The target is a bacterial DUF4160 domain-containing protein.

Target sequence: MPVVYRIGGLRVVIWPNDHRPAHVHVKGAEGEAVFNLNCPDGPPELRDSYGFKVPDVNRIEAALVELVPTLCAEWRTIHGDY

Starting nanobody, numbered sequentially rather than by an antibody scheme: QVQLVESGGGLVQPGGSLRLSCAASGFSIRLQNMGWYRQAPGKQRELVARFGLIEEPEYADSVKGRFTISGDNAKNTVYLQMNSLKPEDTAVYYCNAEIYGFGDPDRAYHYWGQGTQVTVSS

Predicted starting complex, target first:
């Protein structure tokens, strides 16, 4: 699993065989969520979620706001553009 | 540079309260697991409380119901509210951050503050 960052116990994944628009999968013990990054500036946008409670999804989204520049750069490194 | 600076320790009577603060710099506490540990003389350092982004706080059994860990992301500061203090809570209290390197999900670094002394005596 191509984890590019960890937020504590959560794993942030960019799949190498995927395509635009730029997005990440956030995986935890309780569930998984997919966010569009909306590179280069965000804000990240929830695409899908299962297993996580709504307040936890909101916390993940807020954390991703801080990571958008880094994740967009990593997406571009992997996929060439966003 | 990662830095953690504890404050708020002191001398308190049994049954009293203290609030410890841990000011963090060089990283965002929102993104990392944060915790408090303590070390009493002659004993090993032990976990007191820890929390992460969505994980429920974890407490040592000896402090459950008396201590509360919390964070203020805007101030980048972690707190430990200690109520109903007992002589056995006497220890140096250390703030801890568990930080992973970007792109390296298996390599965590633990950062520690210098500690703040808490003494509970009659």
């Amino acid at each position: 699993m191509p984890v590019v960052y960890r937020i504590g116990g959560l794993r942030v994944v960019i799949w190498p065989n995927d395509h635009r628009p730029a997005h990440v999968h956030v995986k935890g013990a309780e569930g998984e969520a997919v966010f569009n990054l909306n590179c280069p500036d965000g804000p990240p946008e929830l695409r899908d979620s299962y297993g996580f409670k709504v307040p936890d999804v909101n916390r993940i989204e807020a954390a991703l706001v801080e990571l958008v520049p880094t994740l967009c750069a990593e997406w571009r490194t992997i996929h060439g553009d966003y | 540079q990662v830095q953690l600076v504890e404050s708020g320790g002191g001398l308190v009577q049994p049954g009293g309260s203290l609030r410890l603060s841990c000011a963090a710099s060089g990283f965002s506490i929102r993104l990392q697991n944060m915790g408090w540990y303590r070390q009493a003389p002659g004993k090993q350092r032990e976990l007191v409380a820890r929390f992460g982004l969505i994980e429920e706080p974890e407490y040592a059994d000896s402090v459950k119901g008396r201590f509360t860990i919390s964070g203020d992301n805007a101030k980048n500061t972690v707190y430990l509210q200690m109520n109903s203090l007992k002589p056995e809570d006497t220890a140096v209290y250390y703030c801890n951050a568990e930080i992973y390197g970007f792109g390296d999900p298996d390599r965590a670094y633990h950062y520690w503050g210098q500690g703040t002394q808490v003494t509970v005596s009659s």

All structures and binding effects described here were computed, not measured.

## Trial 1

The first trial made Asn33→Asp + Leu53→Glu in the binder. Asn33 in CDR1 had rested on target Gly8, and Leu53 in CDR2 on target Ile7, Arg59, Ile60 and Ala63. The result was a large predicted loss, with no reliable binding arrangement. Burying glutamate against a mostly nonpolar patch may have been costly, although neither change was isolated.

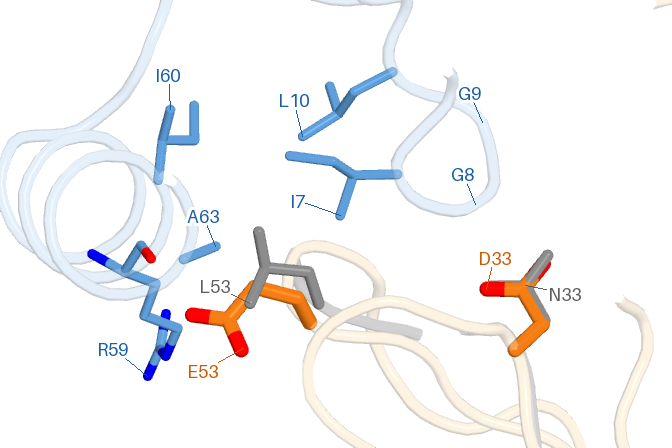
Leu53→Glu + Asn33→Asp laid onto the earlier pose near target Ile7, Gly8, Arg59, Ile60 and Ala63, with old side chains gray, new ones orange and target residues blue. In every panel, a dashed line is a polar contact in that particular model; the text counts only contacts that most of the models share.

## Trial 2

Asn33→Tyr + Phe102→Asp replaced the binder's contact with target Gly8 and a CDR3 ring that lay against target Val4, Tyr5, Thr70 and Glu74. The pair ranked about level with the starting design and was not kept. Tyr33 touched Gly8 and Gly9 and hydrogen-bonded to the Gly9 backbone, while binder Arg30 gained a bond to the backbone of target Ala62. Asp102 made no lasting contact, and binder Gly103 lost its backbone hydrogen bond to Val4. These effects may have cancelled.

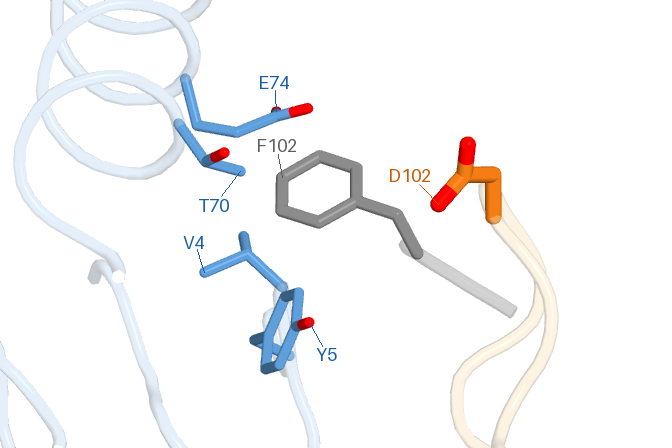
Phe102→Asp with target Val4, Tyr5, Thr70 and Glu74.

## Trial 3

In Leu31→Ile + Gly103→Ala, the CDR1 leucine had touched target Ala63 and Leu67, and the CDR3 glycine had bonded backbone to backbone with target Val4. The calculation strongly disfavored the pair. No dependable complex emerged; isoleucine's branching near the backbone may have fitted poorly against the target helix, but the alanine could also have contributed.

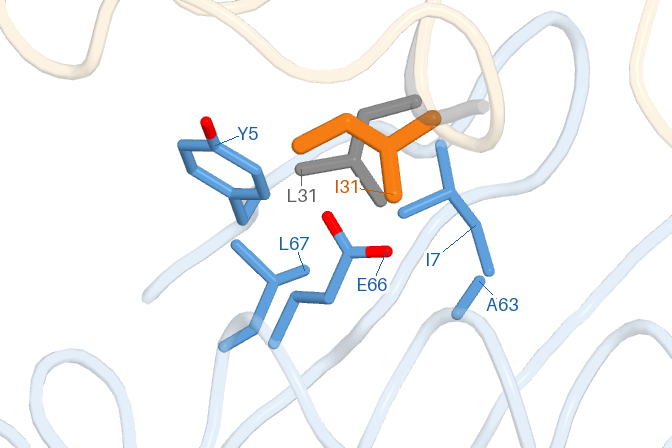
Leu31→Ile with target Ala63, Glu66 and Leu67.

## Trial 4

Leu31→Met + Ile54→Asp altered the same helix contact and a CDR2 residue seated against target Leu10, Phe52, Asp56 and Ile60. This variant was predicted to bind far worse, and its placement was uncertain. Aspartate would plausibly suit neither the hydrophobic residues nor the like charge of Asp56, though methionine's share is unknown.

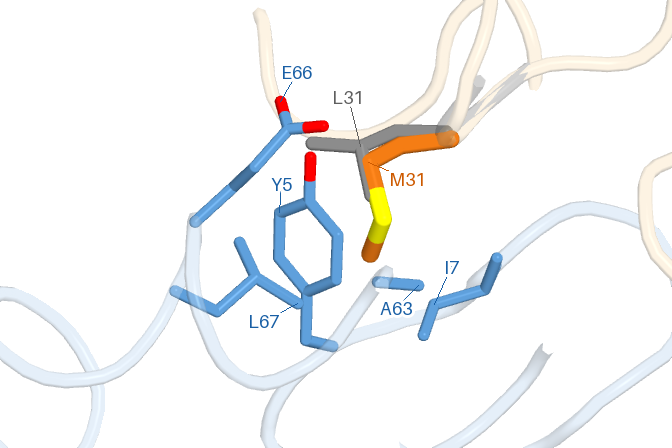
Leu31→Met laid onto the earlier pose near target Ala63, Glu66 and Leu67.

## Trial 5

Arg30→Ala removed a CDR1 side chain that lay along target Ala62 and Ala63 and formed a salt bridge with target Glu66. On its own, this was predicted to diminish binding sharply. The model no longer settled on a pose, suggesting that arginine's charge, long aliphatic stem or both helped anchor the binder to the helix.

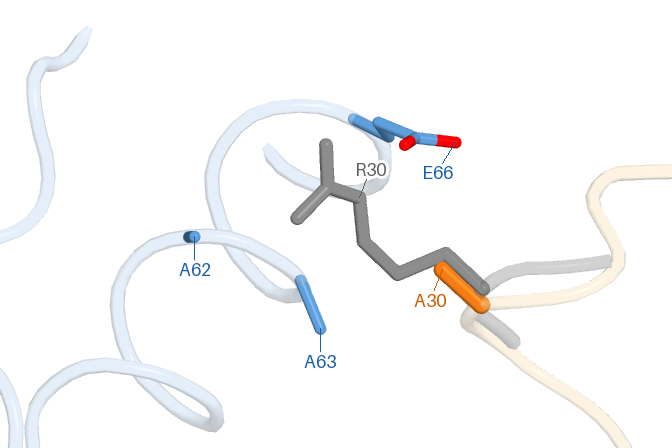
Arg30→Ala with target Ala62, Ala63 and Glu66.

## Trial 6

Asn33→Asp + Gly103→Arg changed the binder residues that touched target Gly8 and bonded to the backbone of target Val4. The pair ranked better and became the best design so far. Asp33 only grazed Gly8, whereas Arg103 formed a salt bridge with target Glu74 in place of the backbone bond. Binder Arg30 also packed against target Glu66, and binder Pro105 stopped packing against target Arg6. The new charge pair was a plausible, though not isolated, source of the gain. Asp33's presence here also pointed toward Glu53 as the problem in trial 1.

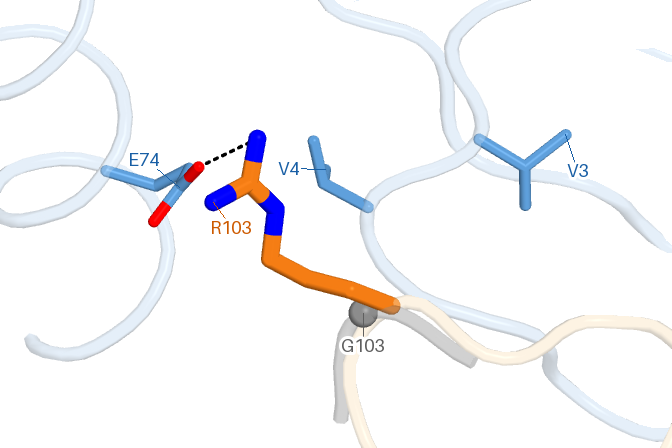
Gly103→Arg with target Val3, Val4 and Glu74.

## Trial 7

Next came Ile54→Trp + Tyr100→Phe. Binder Ile54 had contacted target Leu10, Phe52 and Asp56, while Tyr100 in CDR3 had packed against and hydrogen-bonded to target Arg6. The variant ranked far below the best design so far and could not be placed reliably. Tryptophan may have been too bulky, and phenylalanine lacked tyrosine's hydrogen-bonding hydroxyl; either could have mattered.

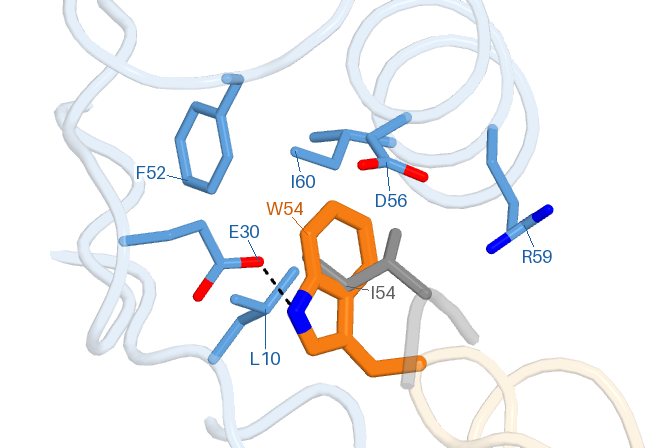
Ile54→Trp with target Leu10, Phe52, Asp56 and Ile60.

## Trial 8

Ile54→Lys + Phe102→Trp replaced the binder side chains facing target Leu10, Phe52 and Asp56 and target Tyr5, Thr70 and Glu74, respectively. A large predicted loss followed, without a trustworthy pose. Lysine might have paired with Asp56, but would have brought charge beside hydrophobic residues. The larger ring at 102 may also have been hard to accommodate.

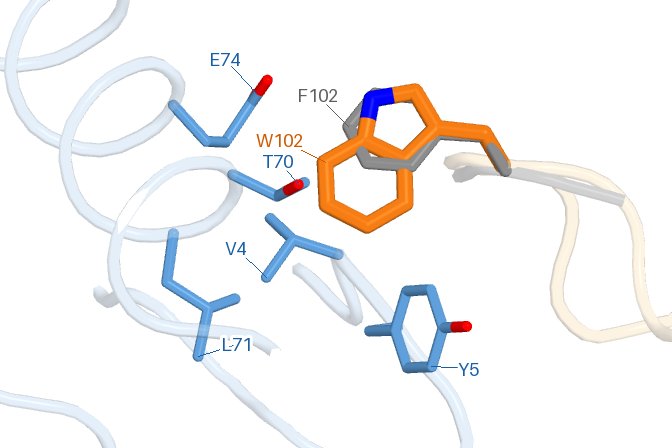
Phe102→Trp with target Val4, Tyr5, Thr70 and Glu74.

## Trial 9

Tyr100→Arg + Pro105→Arg changed two CDR3 residues that hydrogen-bonded to target Arg6, with the proline doing so through backbone and also touching target Val3. The design was predicted to bind much worse. Arg100 still lay against Arg6, bringing positive charges together, and Arg105 had no stable target contact. Repulsion and the loss of proline's contacts probably both contributed.

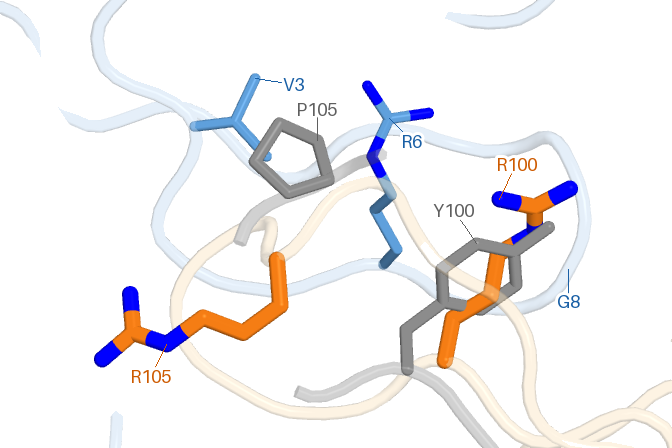
Tyr100→Arg + Pro105→Arg with target Val3, Arg6 and Gly8.

## Trial 10

In Asp33→Thr + Ile54→Tyr, the binder's aspartate had scarcely reached target Gly8, and its isoleucine had packed against target Leu10, Phe52 and Asp56. The calculation heavily disfavored this combination. Thr33 remained marginal, while Tyr54 kept the isoleucine's partners, reached target Gly28 and bonded to the backbone of target Glu30. Binder Leu31 gained target Ile7, and Leu53 gained Leu10 and a backbone bond to Gly9. However, Leu53 left target Ile60 and Ala63, and Pro105 left target Val3. The larger ring may have shifted the binder away from the helix, at a cost the added contacts did not repay.

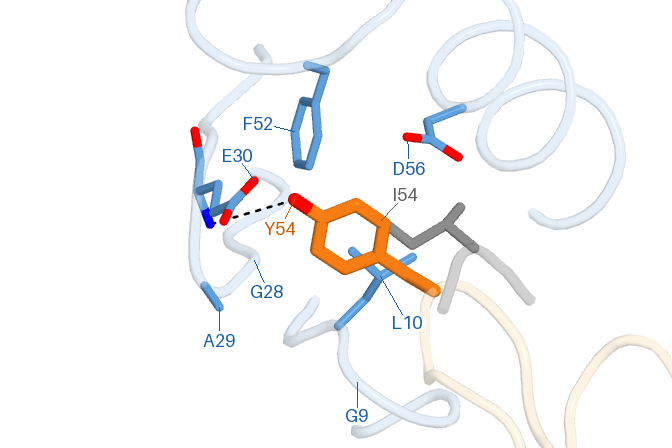
Ile54→Tyr with target Leu10, Gly28, Glu30, Phe52 and Asp56.

## Trial 11

Gln32→His changed a CDR1 residue that only brushed target Tyr5. It produced a predicted gain and was carried forward with Asp33 and Arg103. Histidine touched Tyr5 just as lightly, so the contacts did not explain the improvement.

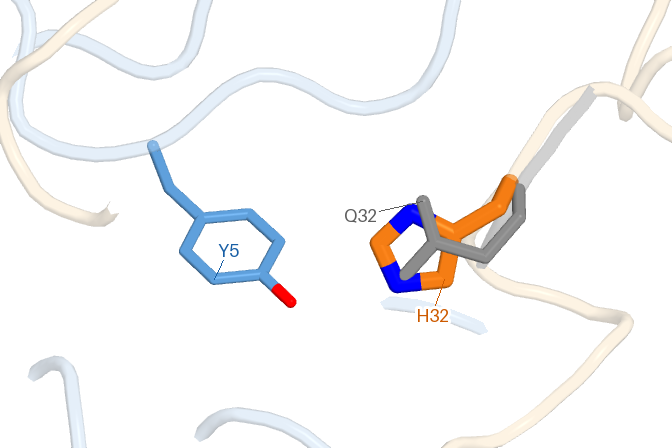
Gln32→His with target Tyr5.

## Trial 12

Ile54→Pro + Phe102→Pro followed. Binder Ile54 had met target Leu10, Phe52, Asp56 and Arg59, and Phe102 had met target Val4, Tyr5, Thr70 and Glu74. The variant ranked far worse and yielded no convincing complex. Proline restricts the backbone and has little reach, so either loop may have lost its fit.

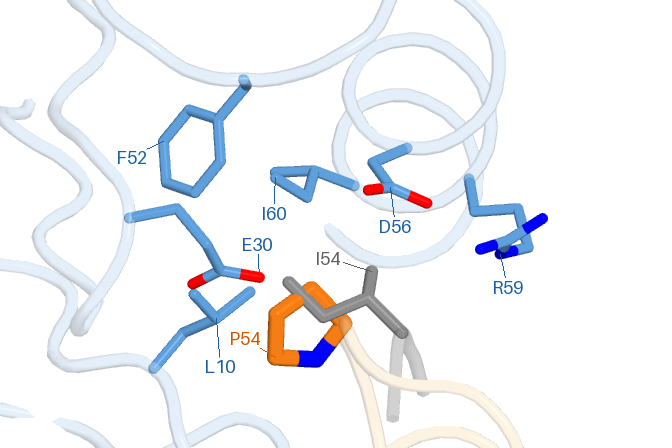
Ile54→Pro with target Leu10, Phe52, Asp56 and Arg59.

## Trial 13

Leu31→Phe + Ile54→Phe put rings where the binder had touched target Ala63 and Leu67 and the patch around target Leu10 and Phe52. Together they were predicted to diminish binding greatly, leaving the pose unresolved. Both sites stayed hydrophobic, suggesting that size or shape mattered at one or both.

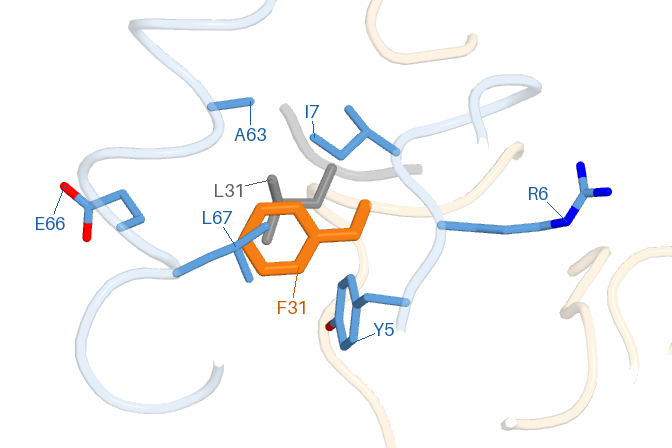
Leu31→Phe with target Ile7, Ala63 and Leu67.

## Trial 14

Leu53→Ile rearranged the binder side chain lying against target Ile7, Arg59, Ile60 and Ala63. This single change gave a large predicted loss. Ile53 retained Ile7 and Arg59 and added Leu10, but lost Ile60 and Ala63. Although binder Ile54 picked up Ile60, Arg30 lost its packing against target Glu66 and Phe102 lost target Val4. Since the two isomers are similarly hydrophobic, leucine's more distant branch point probably suited the helix better.

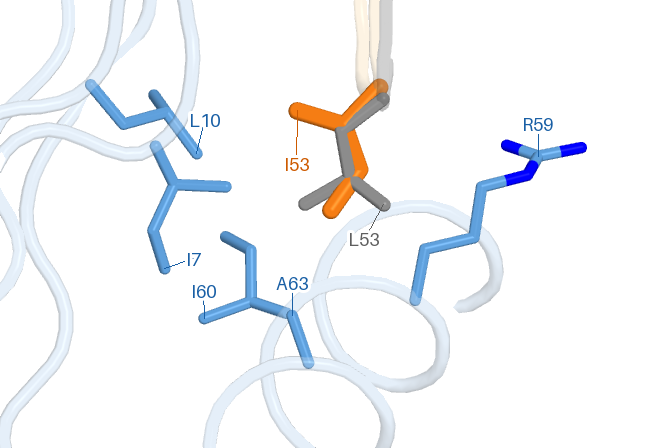
Leu53→Ile with target Ile7, Leu10, Arg59, Ile60 and Ala63.

## Trial 15

Leu53→Gln + Asp106→Met changed the same leucine and a CDR3 residue at the fringe of target Arg11. The pair was strongly disfavored by the calculation, and no reliable pose was found. A polar amide among target Ile7, Ile60 and Ala63 was the likelier cause, though removing the negative charge near Arg11 may have contributed.

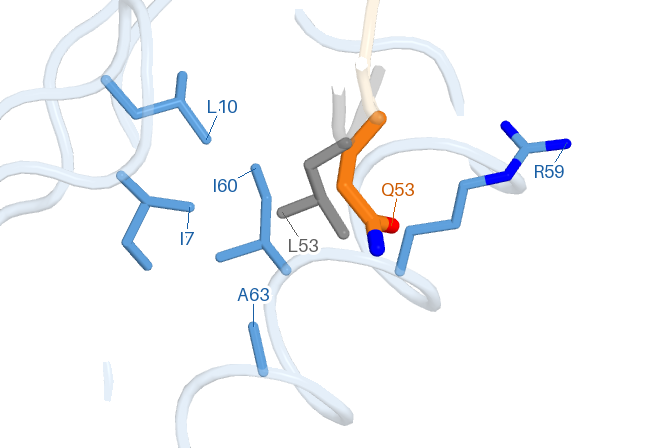
Leu53→Gln laid onto the earlier pose near target Ile7, Arg59, Ile60 and Ala63.

## Trial 16

In Phe102→Leu + Asp106→Glu, the binder's ring had contacted target Val4, Tyr5, Thr70 and Glu74, and its aspartate had skimmed target Arg11. The pair was predicted to boost binding, and both changes were kept. Leu102 packed only against Glu74, and Glu106 remained peripheral to Arg11. These contacts did not account for the gain, and neither change could be credited alone.

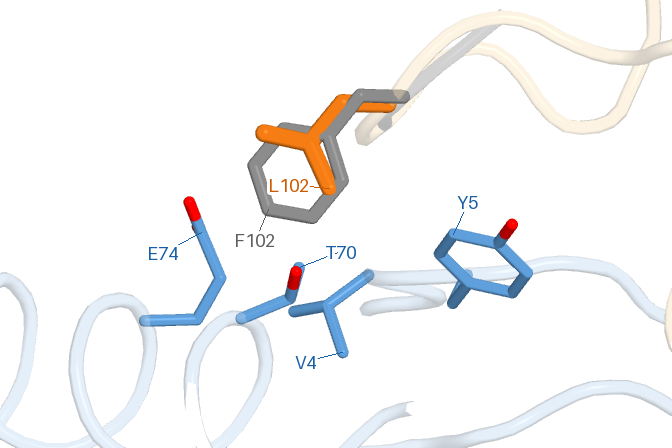
Phe102→Leu with target Val4, Tyr5, Thr70 and Glu74.

## Final design and target preferences

The overall best design carried Gln32→His + Asn33→Asp + Phe102→Leu + Gly103→Arg + Asp106→Glu. It ranked far better than the starting design and had a confidently predicted interface.

Final sequence: QVQLVESGGGLVQPGGSLRLSCAASGFSIRLHDMGWYRQAPGKQRELVARFGLIEEPEYADSVKGRFTISGDNAKNTVYLQMNSLKPEDTAVYYCNAEIYGLRDPERAYHYWGQGTQVTVSS

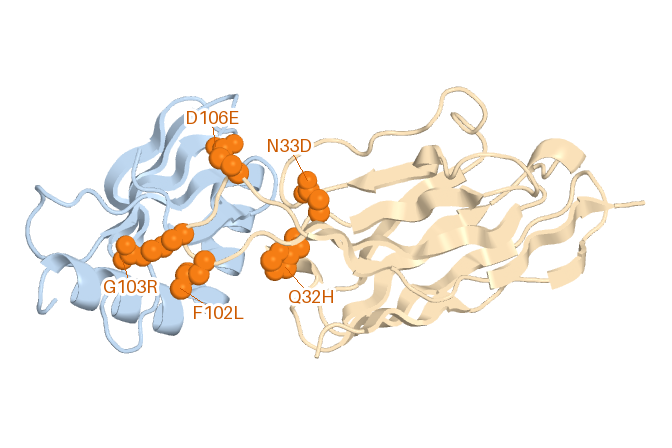
The whole final complex, with the target pale blue, the binder pale orange and side chains that differ from the start shown as orange spheres.

The predictions favored compact aliphatic side chains at the binder's hydrophobic contacts: Leu31 against target Ala63 and Leu67, Leu53 against Ile7, Arg59, Ile60 and Ala63, and Ile54 against Leu10, Phe52 and Asp56. The evidence was clearest at 53, where even isoleucine was disfavored. Every replacement at 31 or 54 also ranked far worse, but always alongside another change.

Around this core, the calculations favored arginines facing the target's helical glutamates. Binder Arg30 paired with Glu66, which also hydrogen-bonded to the untested binder Ser28. Arg103 paired with Glu74 and, in the final model, packed against target Ile78 and bonded to the Val4 backbone. Binder Tyr100 and Pro105 held target Arg6, with the proline also touching Val3. Position 102 did not need a ring, and the lightly engaged positions 32, 33 and 106 accepted changes.

The predictions argued against shortening Arg30 to alanine, altering the leucine at 53, introducing rings at 31 or 54, putting charge at 53 or 54, and placing positive charge beside target Arg6.